The binder covered a patch where helices meet the N-terminal strand of a plasmid stabilization protein from Verrucomicrobiae. This surface offered aromatic and aliphatic side chains, an accessible stretch of backbone and a few charges. All structures and binding outcomes here were predicted, not measured.

Target: MTYEFHPAAEQEYADAAHWYEDQVEGLGGRFAAAIGQAVMSILKEPGRFQHLGDGLRVFRLNRWPYKLYYGYDQGGSHIRIVCVMHQKRQPEYWMERLRR

Starting antibody Fv: VH: QVQLQESGGDLVKPGGSLRLSCAASGFTFSDYWMNWVRQAPGKGLEWLSSISNSGNITNYADSVKGRFTISRDNAKNSLYLQMNSLRAEDTAVYYCARTYLEDDPFSPLGYWGQGTLVTVSS VL: QSALTQPPSASGSPGQSVTISCTGTSSDVGKQGWVSWYQQHPGKAPKLMIYEVSKRPSGVPDRFSGSKSGNTASLTVSGLQAEDEADYFCSSILPSLRTVFGGGTKLTVL

In silico complex, binder last:
């Protein structure tokens, strides 16, 4: 099984962490820790979290207004984080990433 | 005592292939993520690849993705790196490294082998 | 690509303290506790000196200490000794599970 983070999703993670750090010293680091825990949960049980169809799944961060969207095909050959999205946004802007 | 012993480093021509091995002892091999890291002569450290304790999950640096393949055999306490399409810039000492913490993909690299030299030259 | 920036060199006299910095973005100094430091003597493999920002593995002297403020992690070597002359690398692990190393700092004991 291969694990990947889409480059645009990695940038979204970085931008969010920077934004939180600019608000309160140390807050960006706490956000990064929450993302790391989410990744550990997904790697441990990739089929456990809400399925949205066509292998797309969502992990909702506890106590943060962010979601991780990821692709996971049945049989466990590949896990790909496709978006680190603020919960107030709509998914249309990253749907093209699913084609990659 | 944790021991890691790399082997298989050699002189090879560009475009060639080489398979590195790392023999592990002194710990439960299947409880730890394993890594390959290289260091070109006089240069810094470059992480190349990691593999989960069961072998189910692998990751690669962009510089080697598609050319190098990490694998493990937990029954033999062995880690491998298959290197294909070798280039002059792949010349380096190659280290195998075990995570410090068991079953933790975010753990630092607590134990390192002595390294094995790969030279890619025409 | 994330980058961890270290000064290329640092120096101190025996018995003094030297601090080596490692600066990245908040994503690079990532999940709290993932910043680590490695010591490498010439011709030897790296040795883990500090993990999770400030923790020491068993057998590492307490004169090696780590801290973090904002996007900068620091390694402090107090009571500097001749054998502390080595290269020092900081490192972190990204959510992509890729490990990033700093460029290294050559510590000279004067």
């Amino acid at each position: 099984m291969t694990y990947e983070f889409h480059p645009a999703a990695e940038q979204e993670y970085a931008d969010a962490a920077h934004w939180y750090e600019d608000q309160v010293e140390g807050l960006g680091g706490r956000f990064a820790a929450a993302i790391g825990q989410a990744v550990m949960s997904i790697l441990k049980e990739p089929g456990r979290f809400q399925h949205l169809g066509d292998g797309l799944r969502v992990f909702r961060l506890n106590r943060w207004p962010y979601k991780l969207y990821y692709g996971y095909d049945q049989g466990g050959s590949h896990i790909r984080i496709v978006c680190v999205m603020h919960q107030k946004r709509q998914p249309e802007y990253w749907m093209e990433r699913l084609r990659r | 005592q944790v021991q890691l012993q790399e082997s298989g480093g050699d002189l090879v021509k560009p475009g060639g292939s080489l398979r590195l091995s790392c023999a592990a002892s002194g710990f439960t091999f299947s409880d730890y993520w394993m890594n390959w890291v290289r260091q070109a002569p006089g240069k810094g450290l470059e992480w190349l690849s990691s593999i989960s304790n069961s072998g189910n999950i692998t990751n690669y640096a962009d510089s080697v993705k598609g050319r190098f393949t990490i694998s493990r055999d937990n029954a033999k306490n062995s880690l491998y790196l298959q290197m294909n399409s070798l280039r002059a810039e792949d010349t380096a000492v190659y280290y195998c490294a075990r995570t410090y913490l068991e079953d933790d993909p975010f753990s630092p690299l607590g134990y390192w082998g002595q390294g094995t030299l790969v030279t890619v030259s025409s | 690509q994330s980058a961890l920036t270290q000064p290329p060199s640092a120096s101190g006299s025996p018995g003094q303290s030297v601090t080596i910095s490692c600066t990245g973005t908040s994503s690079d100094v990532g999940k709290q506790g993932w910043v680590s430091w490695y010591q490498q003597h010439p011709g030897k493999a790296p040795k883990l000196m500090i993990y999770e920002v400030s923790k020491r593995p068993s057998g590492v002297p307490d004169r090696f200490s780590g801290s973090k403020s904002g996007n900068t992690a620091s390694l402090t070597v107090s009571g500097l000794q001749a054998e502390d002359e080595a290269d020092y690398f900081c490192s972190s692990i990204l959510p992509s599970l890729r490990t990033v190393f700093g460029g290294g700092t050559k510590l000279t004991v004067l």

H: and L: mark the binder's heavy and light chains, and unprefixed residues belong to the target. Numbering runs sequentially along each chain, with no antibody scheme.

## Design 1

The starting Fv, the first parent, received L:lysine 31 to tyrosine and L:serine 96 to phenylalanine. L:Lys31 in CDR-L1 had grazed Gly29, while L:Ser96 in CDR-L3 had rested against Phe5 and hydrogen-bonded to Glu10. The result was likely a far poorer binder than the parent. No reliable complex emerged, and this pair alone could not show which replacement was responsible.

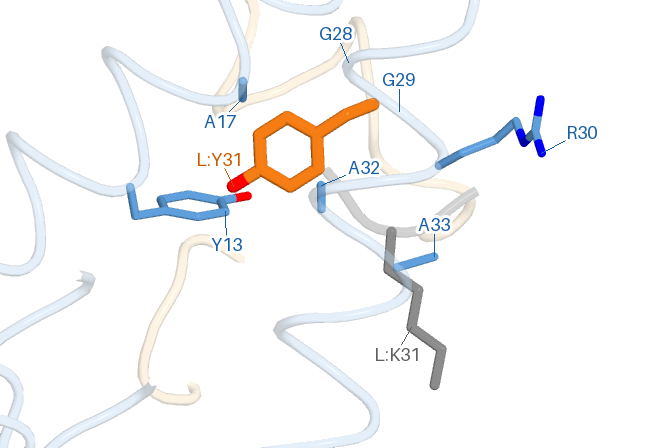
L:Lysine 31 (gray) to tyrosine (orange), overlaid on the parent's pose near target residues Tyr13, Gly29 and Ala32 (blue). Dashes in these pictures mark polar contacts in a single prediction; some don't hold up in repeat predictions, and the text doesn't count them.

## Design 2

L:Serine 96 to phenylalanine was tried alone, at the contact with Phe5 and Glu10. It yielded a binder predicted to grip far less firmly than the parent. This replacement sufficed to leave the placement uncertain, perhaps because a ring could not fit so close to the target's strand.

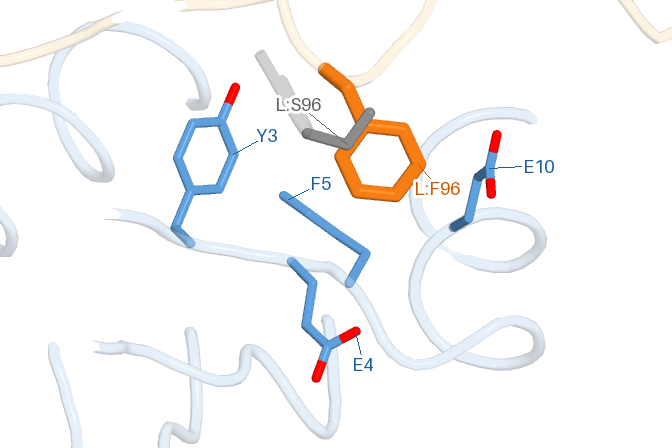
L:Serine 96 to phenylalanine, beside Tyr3, Phe5 and Glu10.

## Design 3

H:Asparagine 59 to serine accompanied L:proline 95 to leucine. H:Asn59 in CDR-H2 had brushed Tyr3. L:Pro95 in CDR-L3 had nestled against Phe5, Tyr13 and Ile35, its backbone hydrogen-bonded to Tyr3. Put simply, this binder was expected to stick about as tightly as the parent, which was kept. Both new residues retained the old contacts, though the pose shifted and L:Ser96 stopped leaning on Phe5. Apparently another hydrophobic side chain could stand in for proline.

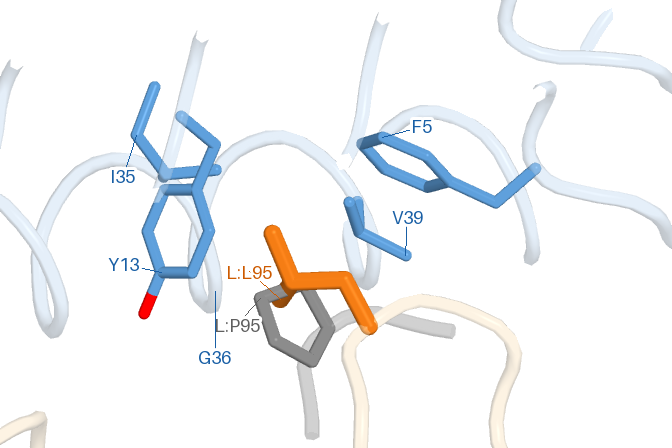
L:Proline 95 to leucine, among Phe5, Tyr13 and Ile35.

## Design 4

L:Serine 96 to histidine changed the neighbor of Phe5 and Glu10. Against the parent, the prediction came out worse. The binder had no dependable placement. Histidine can form hydrogen bonds, so polarity probably could not make up for bulk here.

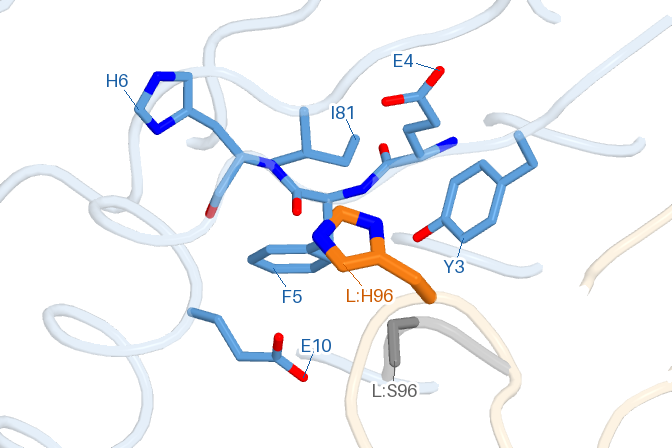
L:Serine 96 to histidine, overlaid on the parent's pose near Phe5 and Glu10.

## Design 5

H:Proline 108 to alanine joined L:lysine 31 to tyrosine and L:serine 96 to phenylalanine. The proline, in CDR-H3, had made no lasting contact, the lysine had skimmed Gly29, and the serine had met Phe5 and Glu10. In this variant, the modelled bond was far weaker than in the parent. No clear complex formed, so the alanine evidently did not offset L:Phe96.

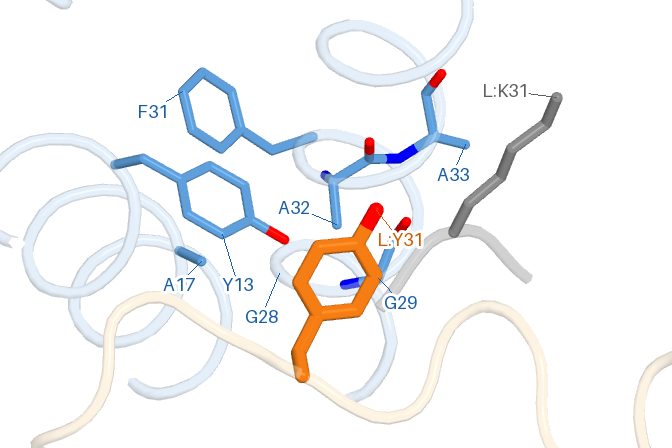
L:Lysine 31 to tyrosine, overlaid on the parent's pose near Tyr13, Gly29 and Ala32.

## Design 6

H:Isoleucine 57 to lysine altered a CDR-H2 residue that had lain against Leu43. It left the predicted hold far looser than the parent's. New contacts could not be assigned, but putting a charge against a nonpolar side chain plausibly cost both packing and hydration.

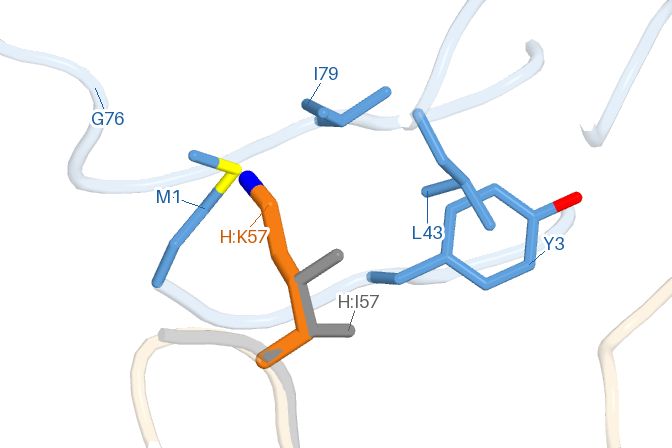
H:Isoleucine 57 to lysine, overlaid on the parent's pose near Met1, Tyr3 and Leu43.

## Design 7

L:Leucine 97 to asparagine changed the CDR-L3 side chain resting on Tyr3. This was likely a much poorer binder than the parent. Its position on the target was unresolved. Asparagine is close to leucine in size, which suggested that the lost hydrophobic surface mattered.

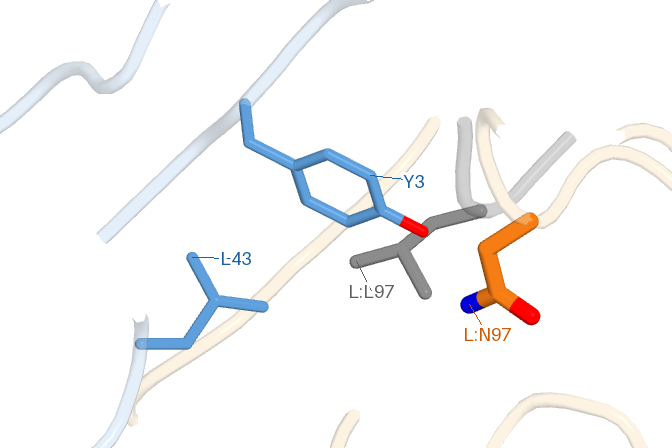
L:Leucine 97 to asparagine, beside Tyr3 and Leu43.

## Design 8

L:Leucine 97 to glutamate put an acid at the same Tyr3 contact. The computed grip was far less firm than the parent's. No trustworthy arrangement appeared, possibly because a carboxylate is costly to shield from water.

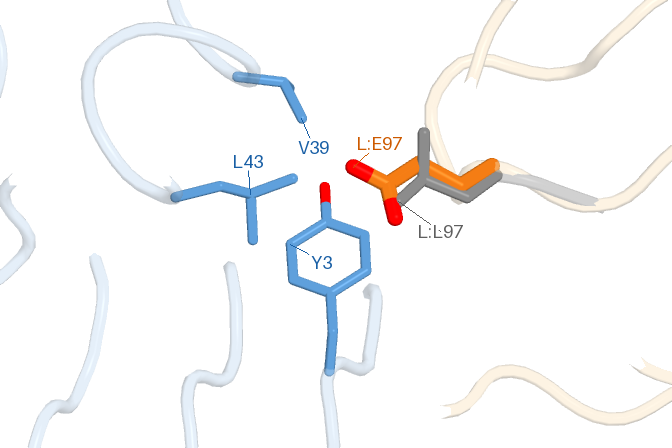
L:Leucine 97 to glutamate, overlaid on the parent's pose near Tyr3, Val39 and Leu43.

## Design 9

H:Isoleucine 57 to phenylalanine came with L:serine 27 to tryptophan. The isoleucine had touched Leu43, and the CDR-L1 serine had sat against Tyr13 and Ala14. In short, the pair was predicted to stick far less tightly than the parent. The binder found no definite placement. Either ring might have crowded the interface, but neither was tested alone.

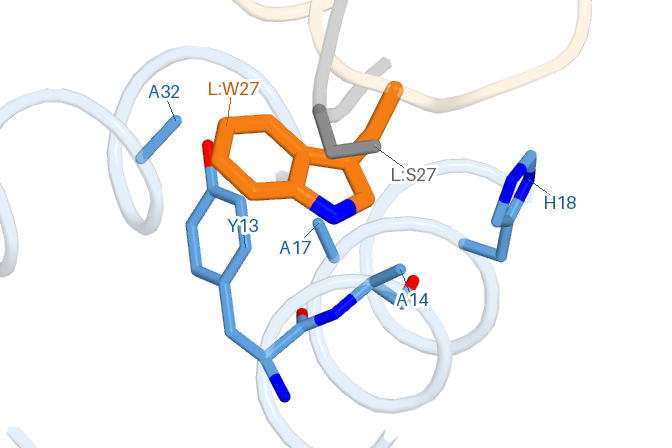
L:Serine 27 to tryptophan, overlaid on the parent's pose near Tyr13 and Ala14.

## Design 10

H:Phenylalanine 106 to leucine was paired with L:leucine 97 to alanine. H:Phe106 in CDR-H3 had covered Gly36, Val39 and Met40, and L:Leu97 had contacted Tyr3. Compared with the parent, the computed outcome was far worse. The complex was too uncertain to read. Trimming both side chains probably removed useful packing, in unknown shares.

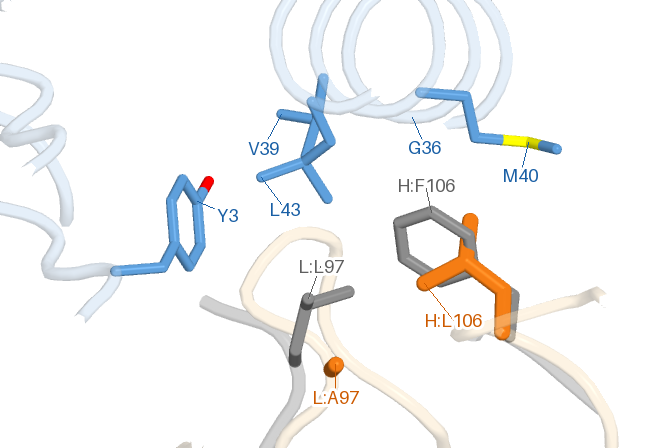
H:Phenylalanine 106 to leucine and L:leucine 97 to alanine, overlaid on the parent's pose near Tyr3, Val39 and Met40.

## Design 11

This design combined H:threonine 58 to glutamine, L:lysine 31 to tyrosine and L:leucine 94 to threonine. H:Thr58 in CDR-H2 had hydrogen-bonded backbone to backbone with Met1. L:Lys31 had grazed Gly29, and L:Leu94 in CDR-L3 had just reached Glu10. Here the predicted bond was stronger than in the parent, and all three replacements were carried forward.

H:Gln58 kept the backbone bond, L:Tyr31 lightly touched Ala17 and His18, and L:Thr94 hydrogen-bonded to Glu10. Offering that carboxylate a hydroxyl in place of a hydrocarbon was a plausible gain, though no replacement was isolated.

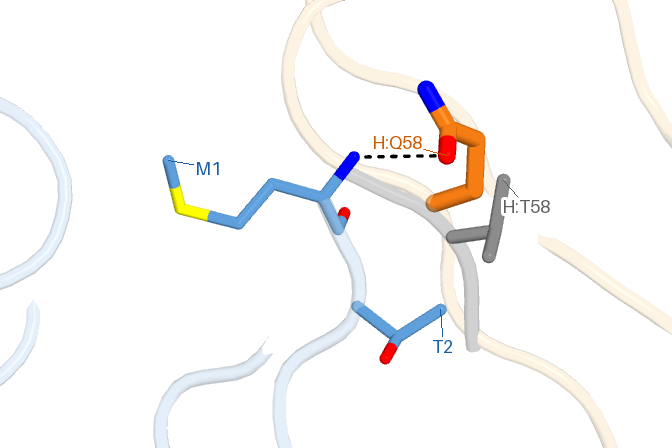
H:Threonine 58 to glutamine, beside Met1 and Thr2.

## Design 12

On the new parent, L:leucine 97 to phenylalanine enlarged the partner of Tyr3. It left the modelled hold far looser. No credible complex emerged. Since polar replacements had also fared badly, the site seemed to need leucine's shape as well as its hydrophobicity.

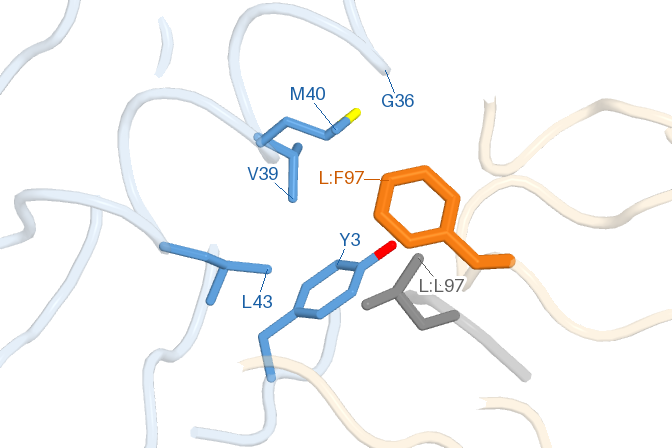
L:Leucine 97 to phenylalanine, near Tyr3, Val39 and Leu43.

## Design 13

L:Proline 95 to arginine changed the residue cradled by Phe5, Tyr13 and Ile35. It was likely a far poorer binder than the parent. Its contacts were indeterminate, but this largely nonpolar pocket presumably had little to offer a long, charged side chain.

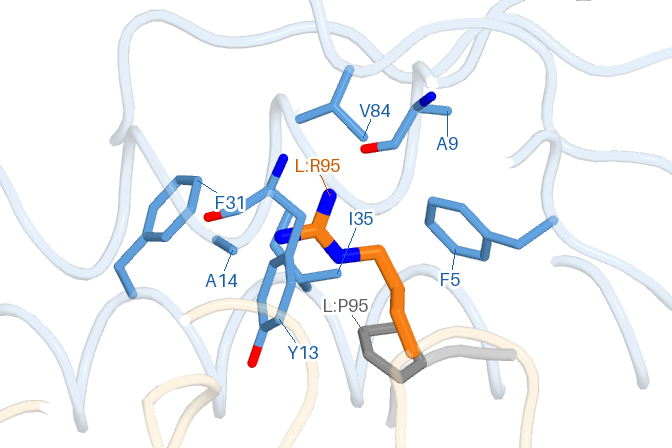
L:Proline 95 to arginine, overlaid on the parent's pose near Phe5, Tyr13 and Ile35.

## Design 14

L:Proline 95 to methionine changed the same contact with Phe5, Tyr13 and Ile35. It yielded a binder expected to grip more firmly, which became the parent.

L:Met95 kept those neighbors and the backbone bond to Tyr3, and also reached Gly36. Elsewhere, H:Asp103 gained a salt bridge with Lys44. L:Ser96 lost its packing against Phe5 and its bond to Glu10, but hydrogen-bonded to the Phe5 backbone. Flexible, unbranched methionine may have fitted the pocket better than proline or leucine, without arginine's charge.

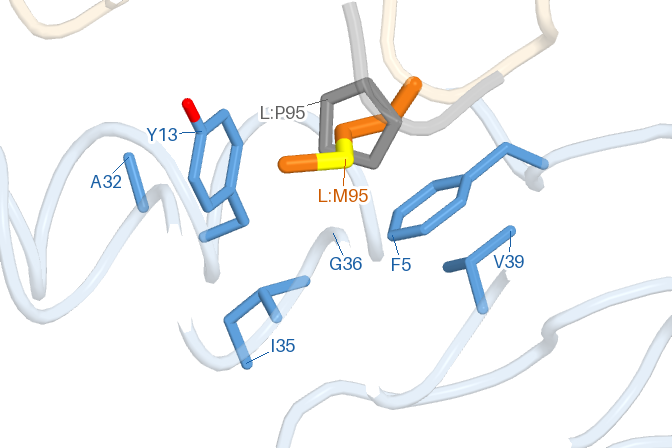
L:Proline 95 to methionine, among Phe5, Tyr13, Ile35 and Gly36.

## Design 15

L:Serine 96 to phenylalanine now replaced a residue bonded to the Phe5 backbone. Put simply, it was predicted to make the binder stick far less tightly than the parent. No placement was convincing. The parent already did without the serine's bond to Glu10, so crowding looked the likelier explanation.

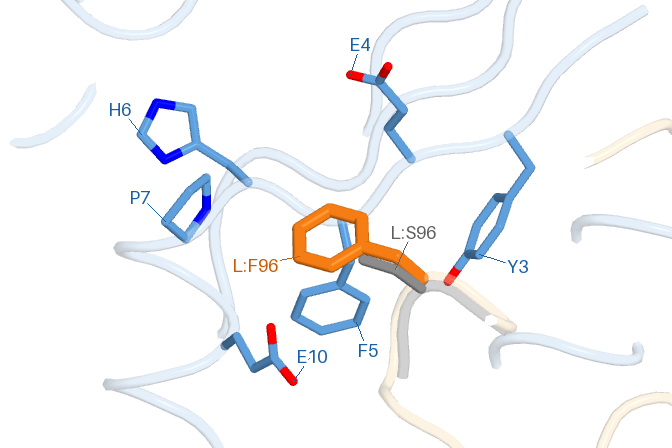
L:Serine 96 to phenylalanine, overlaid on the parent's pose near Phe5, Pro7 and Glu10.

## Design 16

H:Asparagine 53 to aspartate in CDR-H2 came with L:aspartate 28 to lysine in CDR-L1. Neither old residue had consistently touched the target. Against the parent, predicted binding was better, and both replacements were kept.

Neither new residue made a lasting contact. L:Tyr31 lost a hydrogen bond it had made to His18 in the parent, and L:Met95 lost its contact with Gly36. The contacts did not explain the gain.

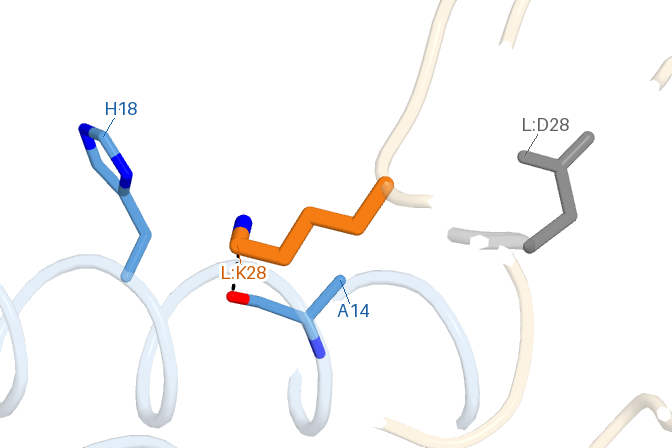
L:Aspartate 28 to lysine near Ala14 and His18, with the old binder overlaid on the new pose.

## Design 17

L:Serine 96 to phenylalanine was made on this parent, where the serine still bonded to the Phe5 backbone. In the variant, computed binding was far weaker. The complex was again unresolved, consistent with too little room for a ring.

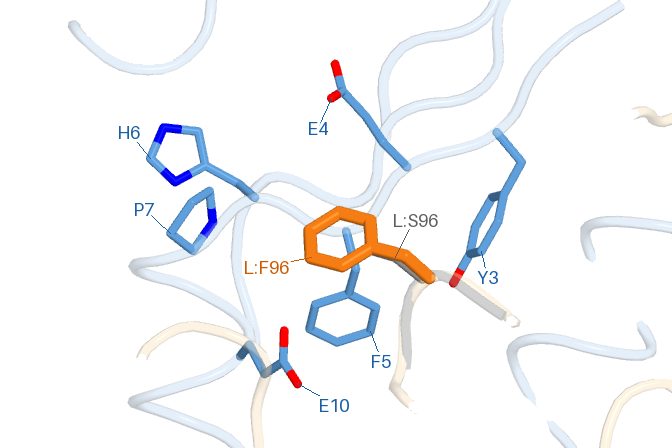
L:Serine 96 to phenylalanine, overlaid on the parent's pose near Glu4, Phe5 and His6.

## What the predictions favored

Design 16 was the best overall, predicted to bind far better than the starting Fv.

Its sequence: VH: QVQLQESGGDLVKPGGSLRLSCAASGFTFSDYWMNWVRQAPGKGLEWLSSISDSGNIQNYADSVKGRFTISRDNAKNSLYLQMNSLRAEDTAVYYCARTYLEDDPFSPLGYWGQGTLVTVSS VL: QSALTQPPSASGSPGQSVTISCTGTSSKVGYQGWVSWYQQHPGKAPKLMIYEVSKRPSGVPDRFSGSKSGNTASLTVSGLQAEDEADYFCSSITMSLRTVFGGGTKLTVL

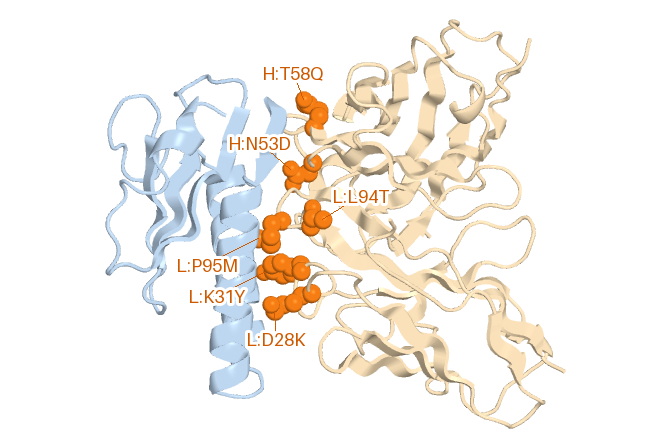
The final complex, with the target pale blue, the binder pale orange and side chains changed from the start as orange spheres.

The predictions favored a closely fitted CDR-L3. L:95 did best with methionine, flexible and nonpolar against Phe5 and Tyr13, its backbone bonded to Tyr3. L:96 favored a small serine beside the Phe5 backbone, and L:97 a leucine against Tyr3.

Around that core, H:Asn56 and H:Gln58 paired with the Met1 backbone, while hydrophobic H:Ile57 ended up resting against Met1. H:Pro105 and H:Phe106 covered the helical face around Met40, L:Tyr31 lay on Ala32 and Gly36, and H:Asp103 supplied a counter-charge for Lys44. H:Gln58, L:Tyr31 and L:Thr94 were supported only as a group, as were H:Asp53 and L:Lys28.

The predictions argued against rings at L:96, positive charges at L:95 or H:57, and polar or aromatic replacements at L:97. They also disfavored enlarging H:57 and L:27 together, or trimming H:106 and L:97 together.